# Antibody substitutions at the surface of a PIN domain

The target is a PIN domain-containing protein from Halobacteria.

Target sequence: MYVDTDVVLAVLKADDWLSSAVDLEKIPDPKTSVATCIEVQYAMQDEWDRERRTTVHEQLADEGVQLVPLRFEHIDAGSTLQRAYERLNLFDAVHLGVATVLDETVVSTDTLYPEIQEIEHIDPRDLE

Starting antibody Fv: VH: EVTLKESGPALVKPTQTLTLTCTFSGFSFNFRLIDAGWIRQPPGKALEWLANIYLTQFEAYNPSLKNRLTISKDTSKNQVVLTMTNMDPVDTATYYCARILSNYLAVWGQGTMVTVSS VL: DIQMTQSPSSLSASVGDRVTITCLASEDIDDKLAWYQQKPGKAPKLLIYAADKLQSGVPSRFSGSGSGTDYTLTISSLQPEDFATYYCQQSESPLFTFGGGTKVEIK

All structures are computed rather than measured, as is each verdict on whether a substitution strengthens, weakens or maintains binding.

## CDR-H2 and the third loops

The first mutant combines H:Y54F and H:F58Y in CDR-H2 with L:P94E in CDR-L3 and is predicted to boost binding over the starting design. (H: and L: mark the heavy and light chains, target residues have no prefix, and each chain is numbered sequentially.) H:Phe54 keeps Trp17 but loses Leu18, while H:Tyr58 trades Ala10, Val22 and Thr109 for Trp17, retaining Leu18 and Ala21. L:Glu94 lies against Trp17, as the proline did. Gathering aromatic rings around this tryptophan may help, although no substitution can be credited alone. The mutant becomes the template, the best design so far, on which further mutants are built.

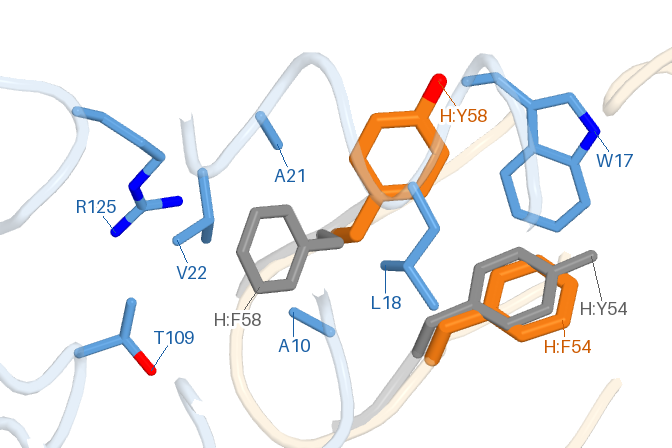
H:F58Y and H:Y54F near Trp17, Leu18 and Ala21, with old side chains gray, new ones orange and target residues blue. Throughout, dashed lines are the polar contacts of just the one model drawn; only those that persist from model to model count as bonds in the text.

H:L55H, also in CDR-H2, is predicted to diminish binding. The leucine rests against Asp6, Leu9 and Ala10 on a target helix, whereas histidine loses Ala10. The hydrogen bond from H:Thr56 to Asp6 and the contact of H:Tyr58 with Ala21 also disappear, although H:Ser102 gains a hydrogen bond to Glu47. A polar ring probably suits this partly nonpolar patch less well, and the leucine stays.

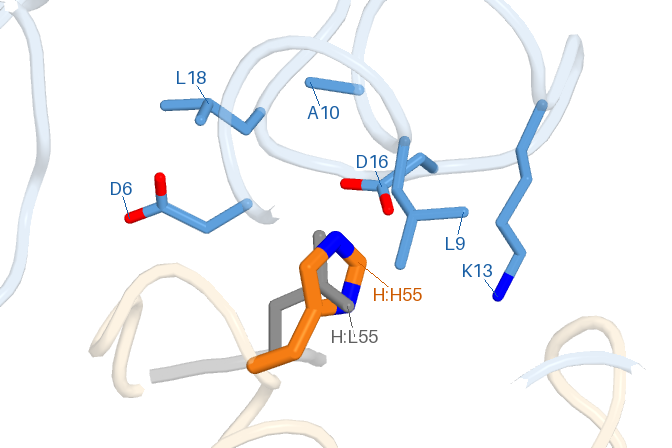
H:L55H beside Asp6, Leu9 and Ala10.

Pairing H:L101V in CDR-H3 with L:S93R in CDR-L3 is predicted to diminish binding sharply. In the template, H:Leu101 lies along Asp46 and Glu47, and L:Ser93 only grazes Trp17. The mutant cannot be placed reliably on the target, so its contacts are unknown. Either the shorter reach of valine or the bulk and charge of arginine could be responsible; neither is kept.

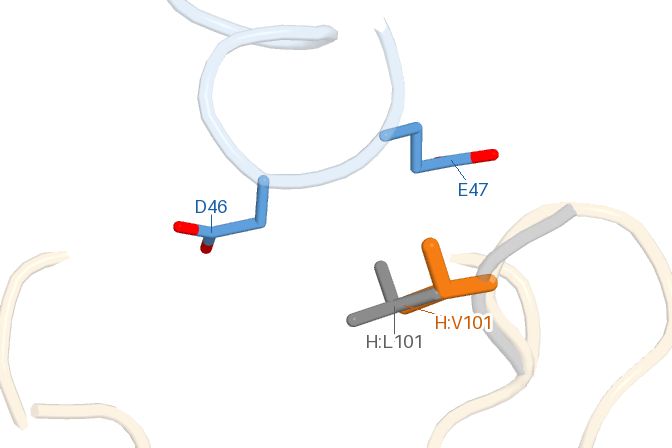
H:L101V laid onto the template's pose, with Asp46 and Glu47.

## CDR-H1 and the interface margins

Together, H:F29W and H:D35Q in CDR-H1 and H:L55A leave predicted binding about the same. Where H:Phe29 covered Tyr42 and Ala43, tryptophan meets Ile38, Tyr42 and Phe91 and adds a backbone hydrogen bond to Tyr42. H:Gln35 gives up the salt bridge to Lys13, and H:Ala55 makes only glancing contact. The antibody shifts, with H:Arg32 exchanging Asp6 and Asp110 for Glu39. Gains and losses appear to cancel, and the template is unchanged.

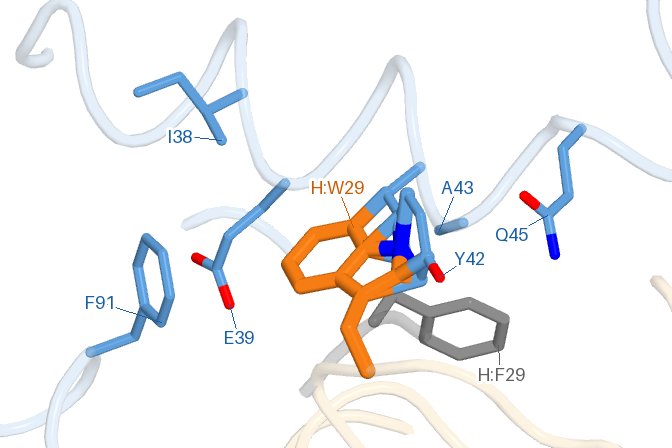
H:F29W near Ile38, Tyr42 and Phe91, with the template laid onto the mutant's pose.

L:E92I in CDR-L3 is predicted to preserve binding. Both side chains merely brush Trp17, which may be why replacing a charge with a hydrocarbon matters so little. Elsewhere, H:Leu55 moves from Asp6 and Ala10 to Lys13, with no evident net effect. The template retains its glutamate.

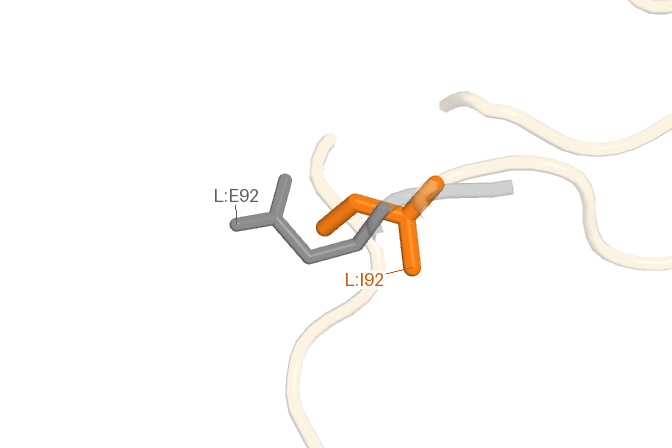
L:E92I, with no target residue close enough to be drawn.

With H:F29N and H:N30R in CDR-H1, predicted binding holds roughly steady. H:Asn29 keeps Tyr42 and swaps Ala43 for Phe91. H:Asn30 only skimmed Glu39, Asn89 and Asp92, but the longer arginine reaches Tyr42, hydrogen-bonds to Gln45 and forms a salt bridge with Asp46. These polar gains may be offset by the cost of shedding water and by the loss of the phenyl ring. Neither substitution is carried forward.

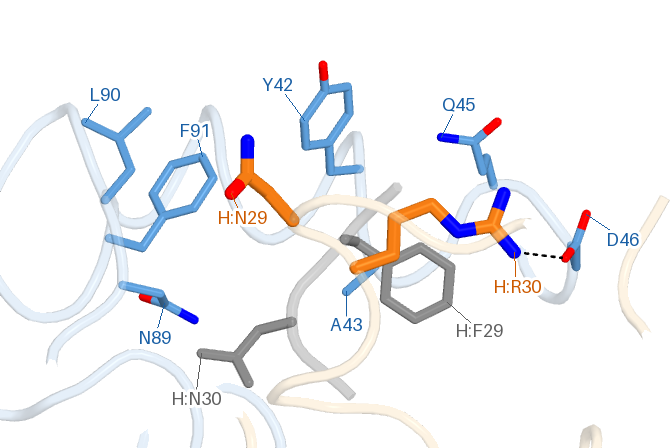
H:N30R and H:F29N with Tyr42, Gln45, Asp46 and Phe91.

## CDR-H3 and the helices facing CDR-H2

H:R99K in CDR-H3 makes little difference to predicted binding. The arginine lies against Asp46 and forms a salt bridge with it, whereas lysine scarcely reaches it. Meanwhile, H:Phe29 picks up Phe91 and H:Arg32 switches from Asp6 to Glu39. The Asp46 bridge thus seems either modest in value or readily compensated. Arginine remains in the template.

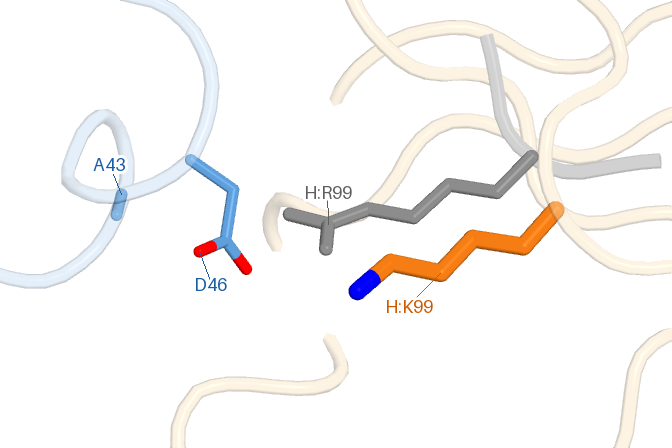
H:R99K beside Ala43 and Asp46.

H:L55V in CDR-H2 is predicted to boost binding. Valine keeps Leu9, releases Asp6 and Ala10, and gains Leu18. Its neighbour H:Thr56 loses a hydrogen bond to Asp6 but now sits against Asp6 and Val22, with a backbone hydrogen bond to Arg125. A compact, branched, nonpolar side chain may let the loop settle more favorably than leucine or histidine does. Smaller is not necessarily better, since alanine brought no net gain, though it was tried only in combination. This mutant becomes the template.

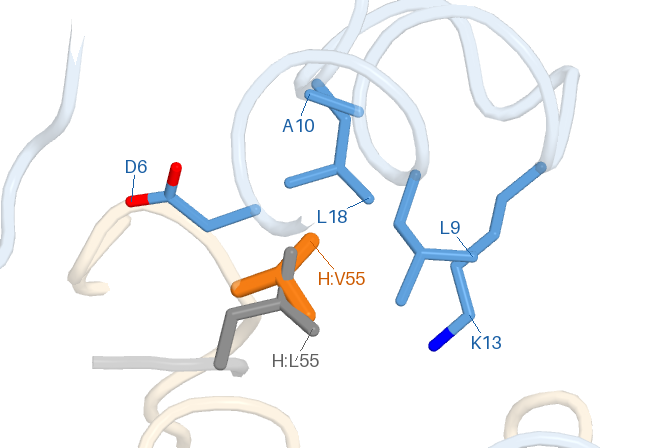
H:L55V among Asp6, Leu9, Ala10 and Leu18.

The combination of H:F29Y, H:F54M and H:Y58G is predicted to diminish binding greatly. In the template, H:Phe29 contacts Tyr42 and Ala43, while H:Phe54 and H:Tyr58 both cover Trp17 and Leu18. No dependable model of the mutant complex emerges. Stripping both CDR-H2 rings from that hydrophobic patch is a plausible cause, but an effect of the added hydroxyl in CDR-H1 cannot be excluded. The template stands.

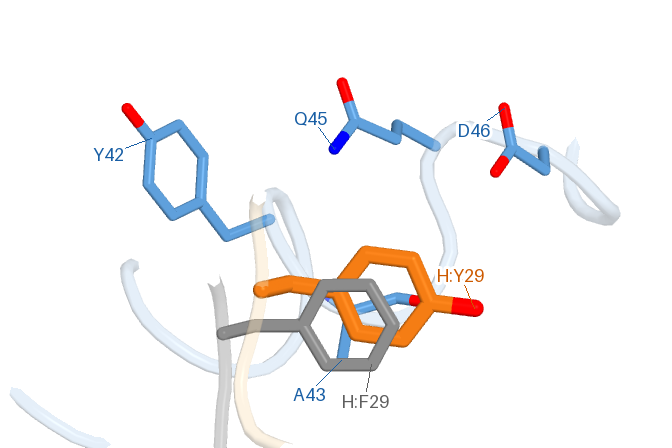
H:F29Y laid onto the template's pose, near Tyr42, Ala43, Gln45 and Asp46.

When H:F54P, H:V55I and H:R99S are introduced together, binding is predicted to diminish steeply. The original residues supply packing against Trp17, Leu18 and Leu9, along with the salt bridge to Asp46. The mutant's position is too uncertain to assign new contacts. Proline removes an aromatic face and may distort CDR-H2, isoleucine adds bulk, and serine cannot form an ion pair. Their effects cannot be separated, and all are dropped.

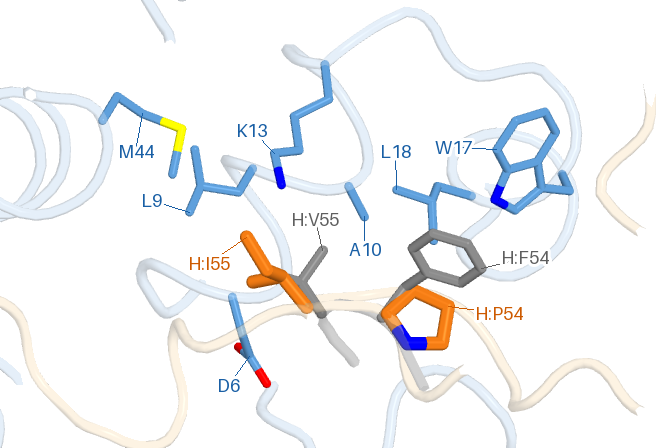
H:V55I and H:F54P laid onto the template's pose, near Leu9, Trp17 and Leu18.

## Around Trp17

For L:E94F in CDR-L3, binding is predicted to diminish by a wide margin. Phenylalanine contacts Trp17 just as glutamate did, and the differences appear in CDR-H2. There, H:Val55 loses Leu18, and H:Thr56 loses Asp6 and Val22 while gaining Ala10. The large ring may unsettle the heavy chain's fit, although the contacts do not fully explain so large a loss. The glutamate stays.

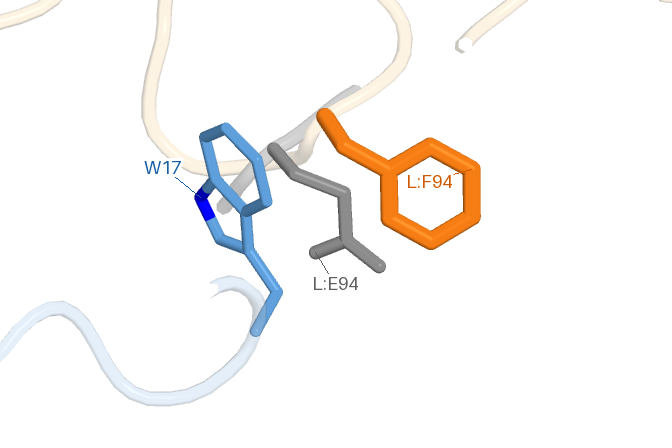
L:E94F next to Trp17.

A mutant carrying H:L33K in CDR-H1 and H:F54I is predicted to diminish binding severely. The template's H:Leu33 nestles among Thr5, Asp6, Leu9, Glu39 and Ala43, and H:Phe54 lies against Trp17 and Leu18. The mutant yields no trustworthy arrangement. Despite the nearby acids, enclosing a lysine charge may be costly, and isoleucine lacks a flat face to offer the tryptophan. Either could account for the result, and neither is adopted.

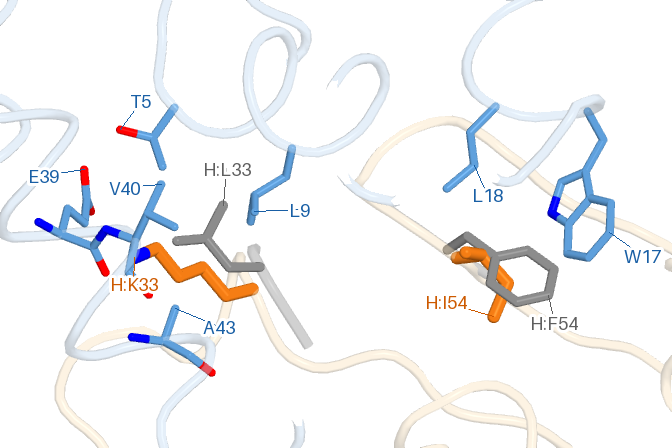
H:L33K and H:F54I laid onto the template's pose, with Thr5, Leu9, Trp17 and Glu39.

L:E94A leaves predicted binding essentially unchanged. Alanine maintains the contact with Trp17, and no other contacts change. The glutamate's charge therefore seems dispensable, which suggests that the difficulty with phenylalanine lies in its size or shape. The template keeps L:Glu94.

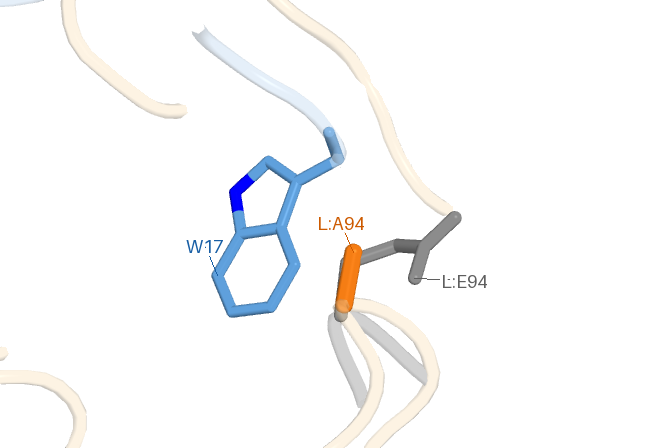
L:E94A next to Trp17.

Combining H:D35Y, H:F54Y and H:Y58L is predicted to diminish binding substantially. H:Tyr35 replaces the Lys13 salt bridge with a hydrogen bond to Asp16. H:Tyr54 holds Trp17 but loses Leu18, H:Leu58 keeps both but loses Ala21, and nearby H:Val55 parts from Leu9. Because the Lys13 bridge was lost in an earlier mutant without net harm, thinner CDR-H2 packing or the bulk of H:Tyr35 may matter more. The template is retained.

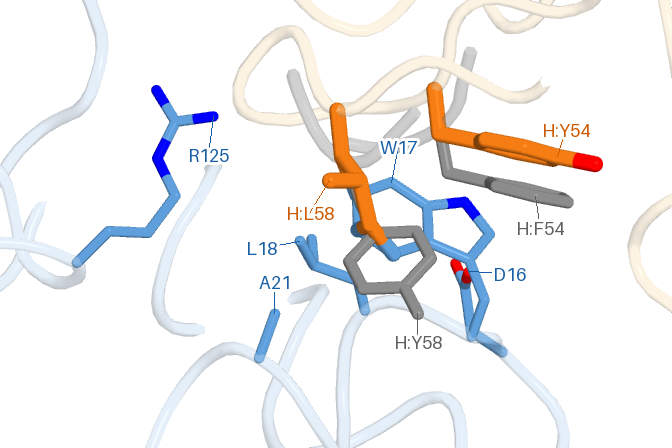
H:Y58L and H:F54Y with Asp16, Trp17, Leu18 and Ala21.

## The Val22 patch and the aspartate cluster

H:T56Y in CDR-H2, together with the reversion L:E94P, is predicted to boost binding. The threonine contacted Asp6, Val22 and Thr109 and made a backbone hydrogen bond to Arg125. Tyrosine gives up that bond and Asp6 but spreads across Val7, Ala10, Ala21, Val22, Thr109, Pro124 and Arg125. H:Gln57 gains packing against Thr109, while H:Phe54 and H:Val55 lose Leu18. L:Pro94 simply keeps Trp17. Filling a largely nonpolar patch with a ring is the likelier explanation, but neither substitution is tested alone. Both enter the template.

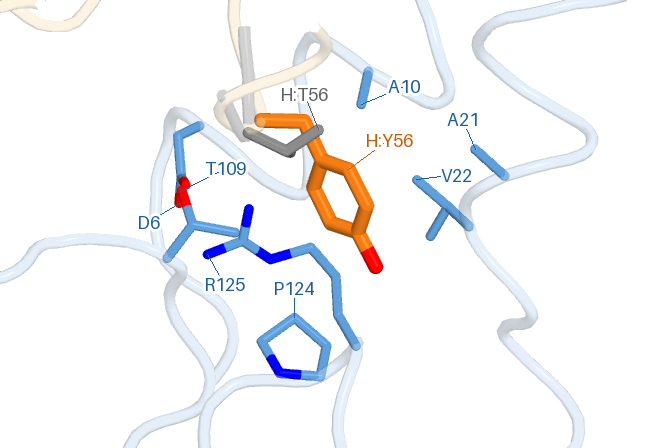
H:T56Y among Ala10, Ala21, Val22, Thr109, Pro124 and Arg125.

With H:R32G in CDR-H1, H:S102G in CDR-H3 and L:P94L, binding is predicted to diminish drastically. In the template, H:Arg32 forms salt bridges with Asp4, Asp6, Asp92 and Asp110, H:Ser102 makes a backbone hydrogen bond to Glu47, and L:Pro94 touches Trp17. The mutant complex cannot be modelled with confidence. Leaving the aspartates without a positive partner is an obvious suspect, though looser loops or the bulkier L:Leu94 may contribute. None of these substitutions is kept.

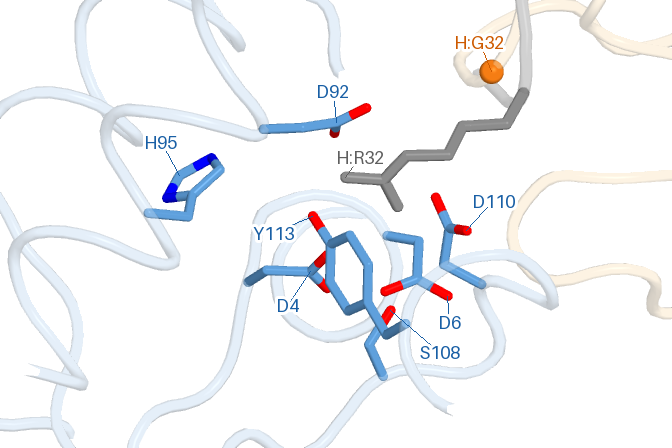
H:R32G laid onto the template's pose, with Asp4, Asp6, Asp92 and Asp110.

## The interface as a whole

The best design carries H:Y54F, H:L55V, H:T56Y and H:F58Y, all in CDR-H2, with the light chain back at its starting sequence. It is predicted to bind far better than the starting antibody, and its interface is modelled with confidence.

Final sequence: VH: EVTLKESGPALVKPTQTLTLTCTFSGFSFNFRLIDAGWIRQPPGKALEWLANIFVYQYEAYNPSLKNRLTISKDTSKNQVVLTMTNMDPVDTATYYCARILSNYLAVWGQGTMVTVSS VL: DIQMTQSPSSLSASVGDRVTITCLASEDIDDKLAWYQQKPGKAPKLLIYAADKLQSGVPSRFSGSGSGTDYTLTISSLQPEDFATYYCQQSESPLFTFGGGTKVEIK

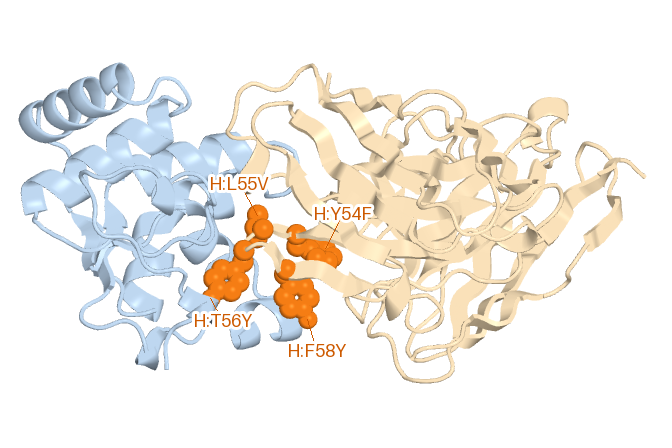
The whole final complex, with the target pale blue, the antibody pale orange and side chains that differ from the start as orange spheres.

The predictions favor a binder that pairs charge complementarity with well-fitted hydrophobic packing. In CDR-H1, this means a long positive side chain, H:Arg32, facing the aspartate cluster, beside an aliphatic H:Leu33 against Leu9 and Ala43. Their importance is inferred from contacts and combined mutants. In CDR-H2, the favored pattern is aromatic H:Phe54 and H:Tyr58 around Trp17, a compact nonpolar H:Val55 against Leu9, and a broad H:Tyr56 ring spanning Ala10, Val22 and Pro124. CDR-H3 adds contacts along Asp46 and Glu47.

There appears to be some latitude at H:Phe29, H:Asn30, H:Arg99 and L:Glu92, and the site of L:Pro94 also accommodates alanine or glutamate. The predictions disfavor a bulky ring at that site and histidine in place of H:Val55. With less certainty about individual causes, they also argue against removing the CDR-H2 aromatics, shortening H:Leu101, replacing H:Leu33 with a charged residue, or taking H:Arg32 away from its acidic partners.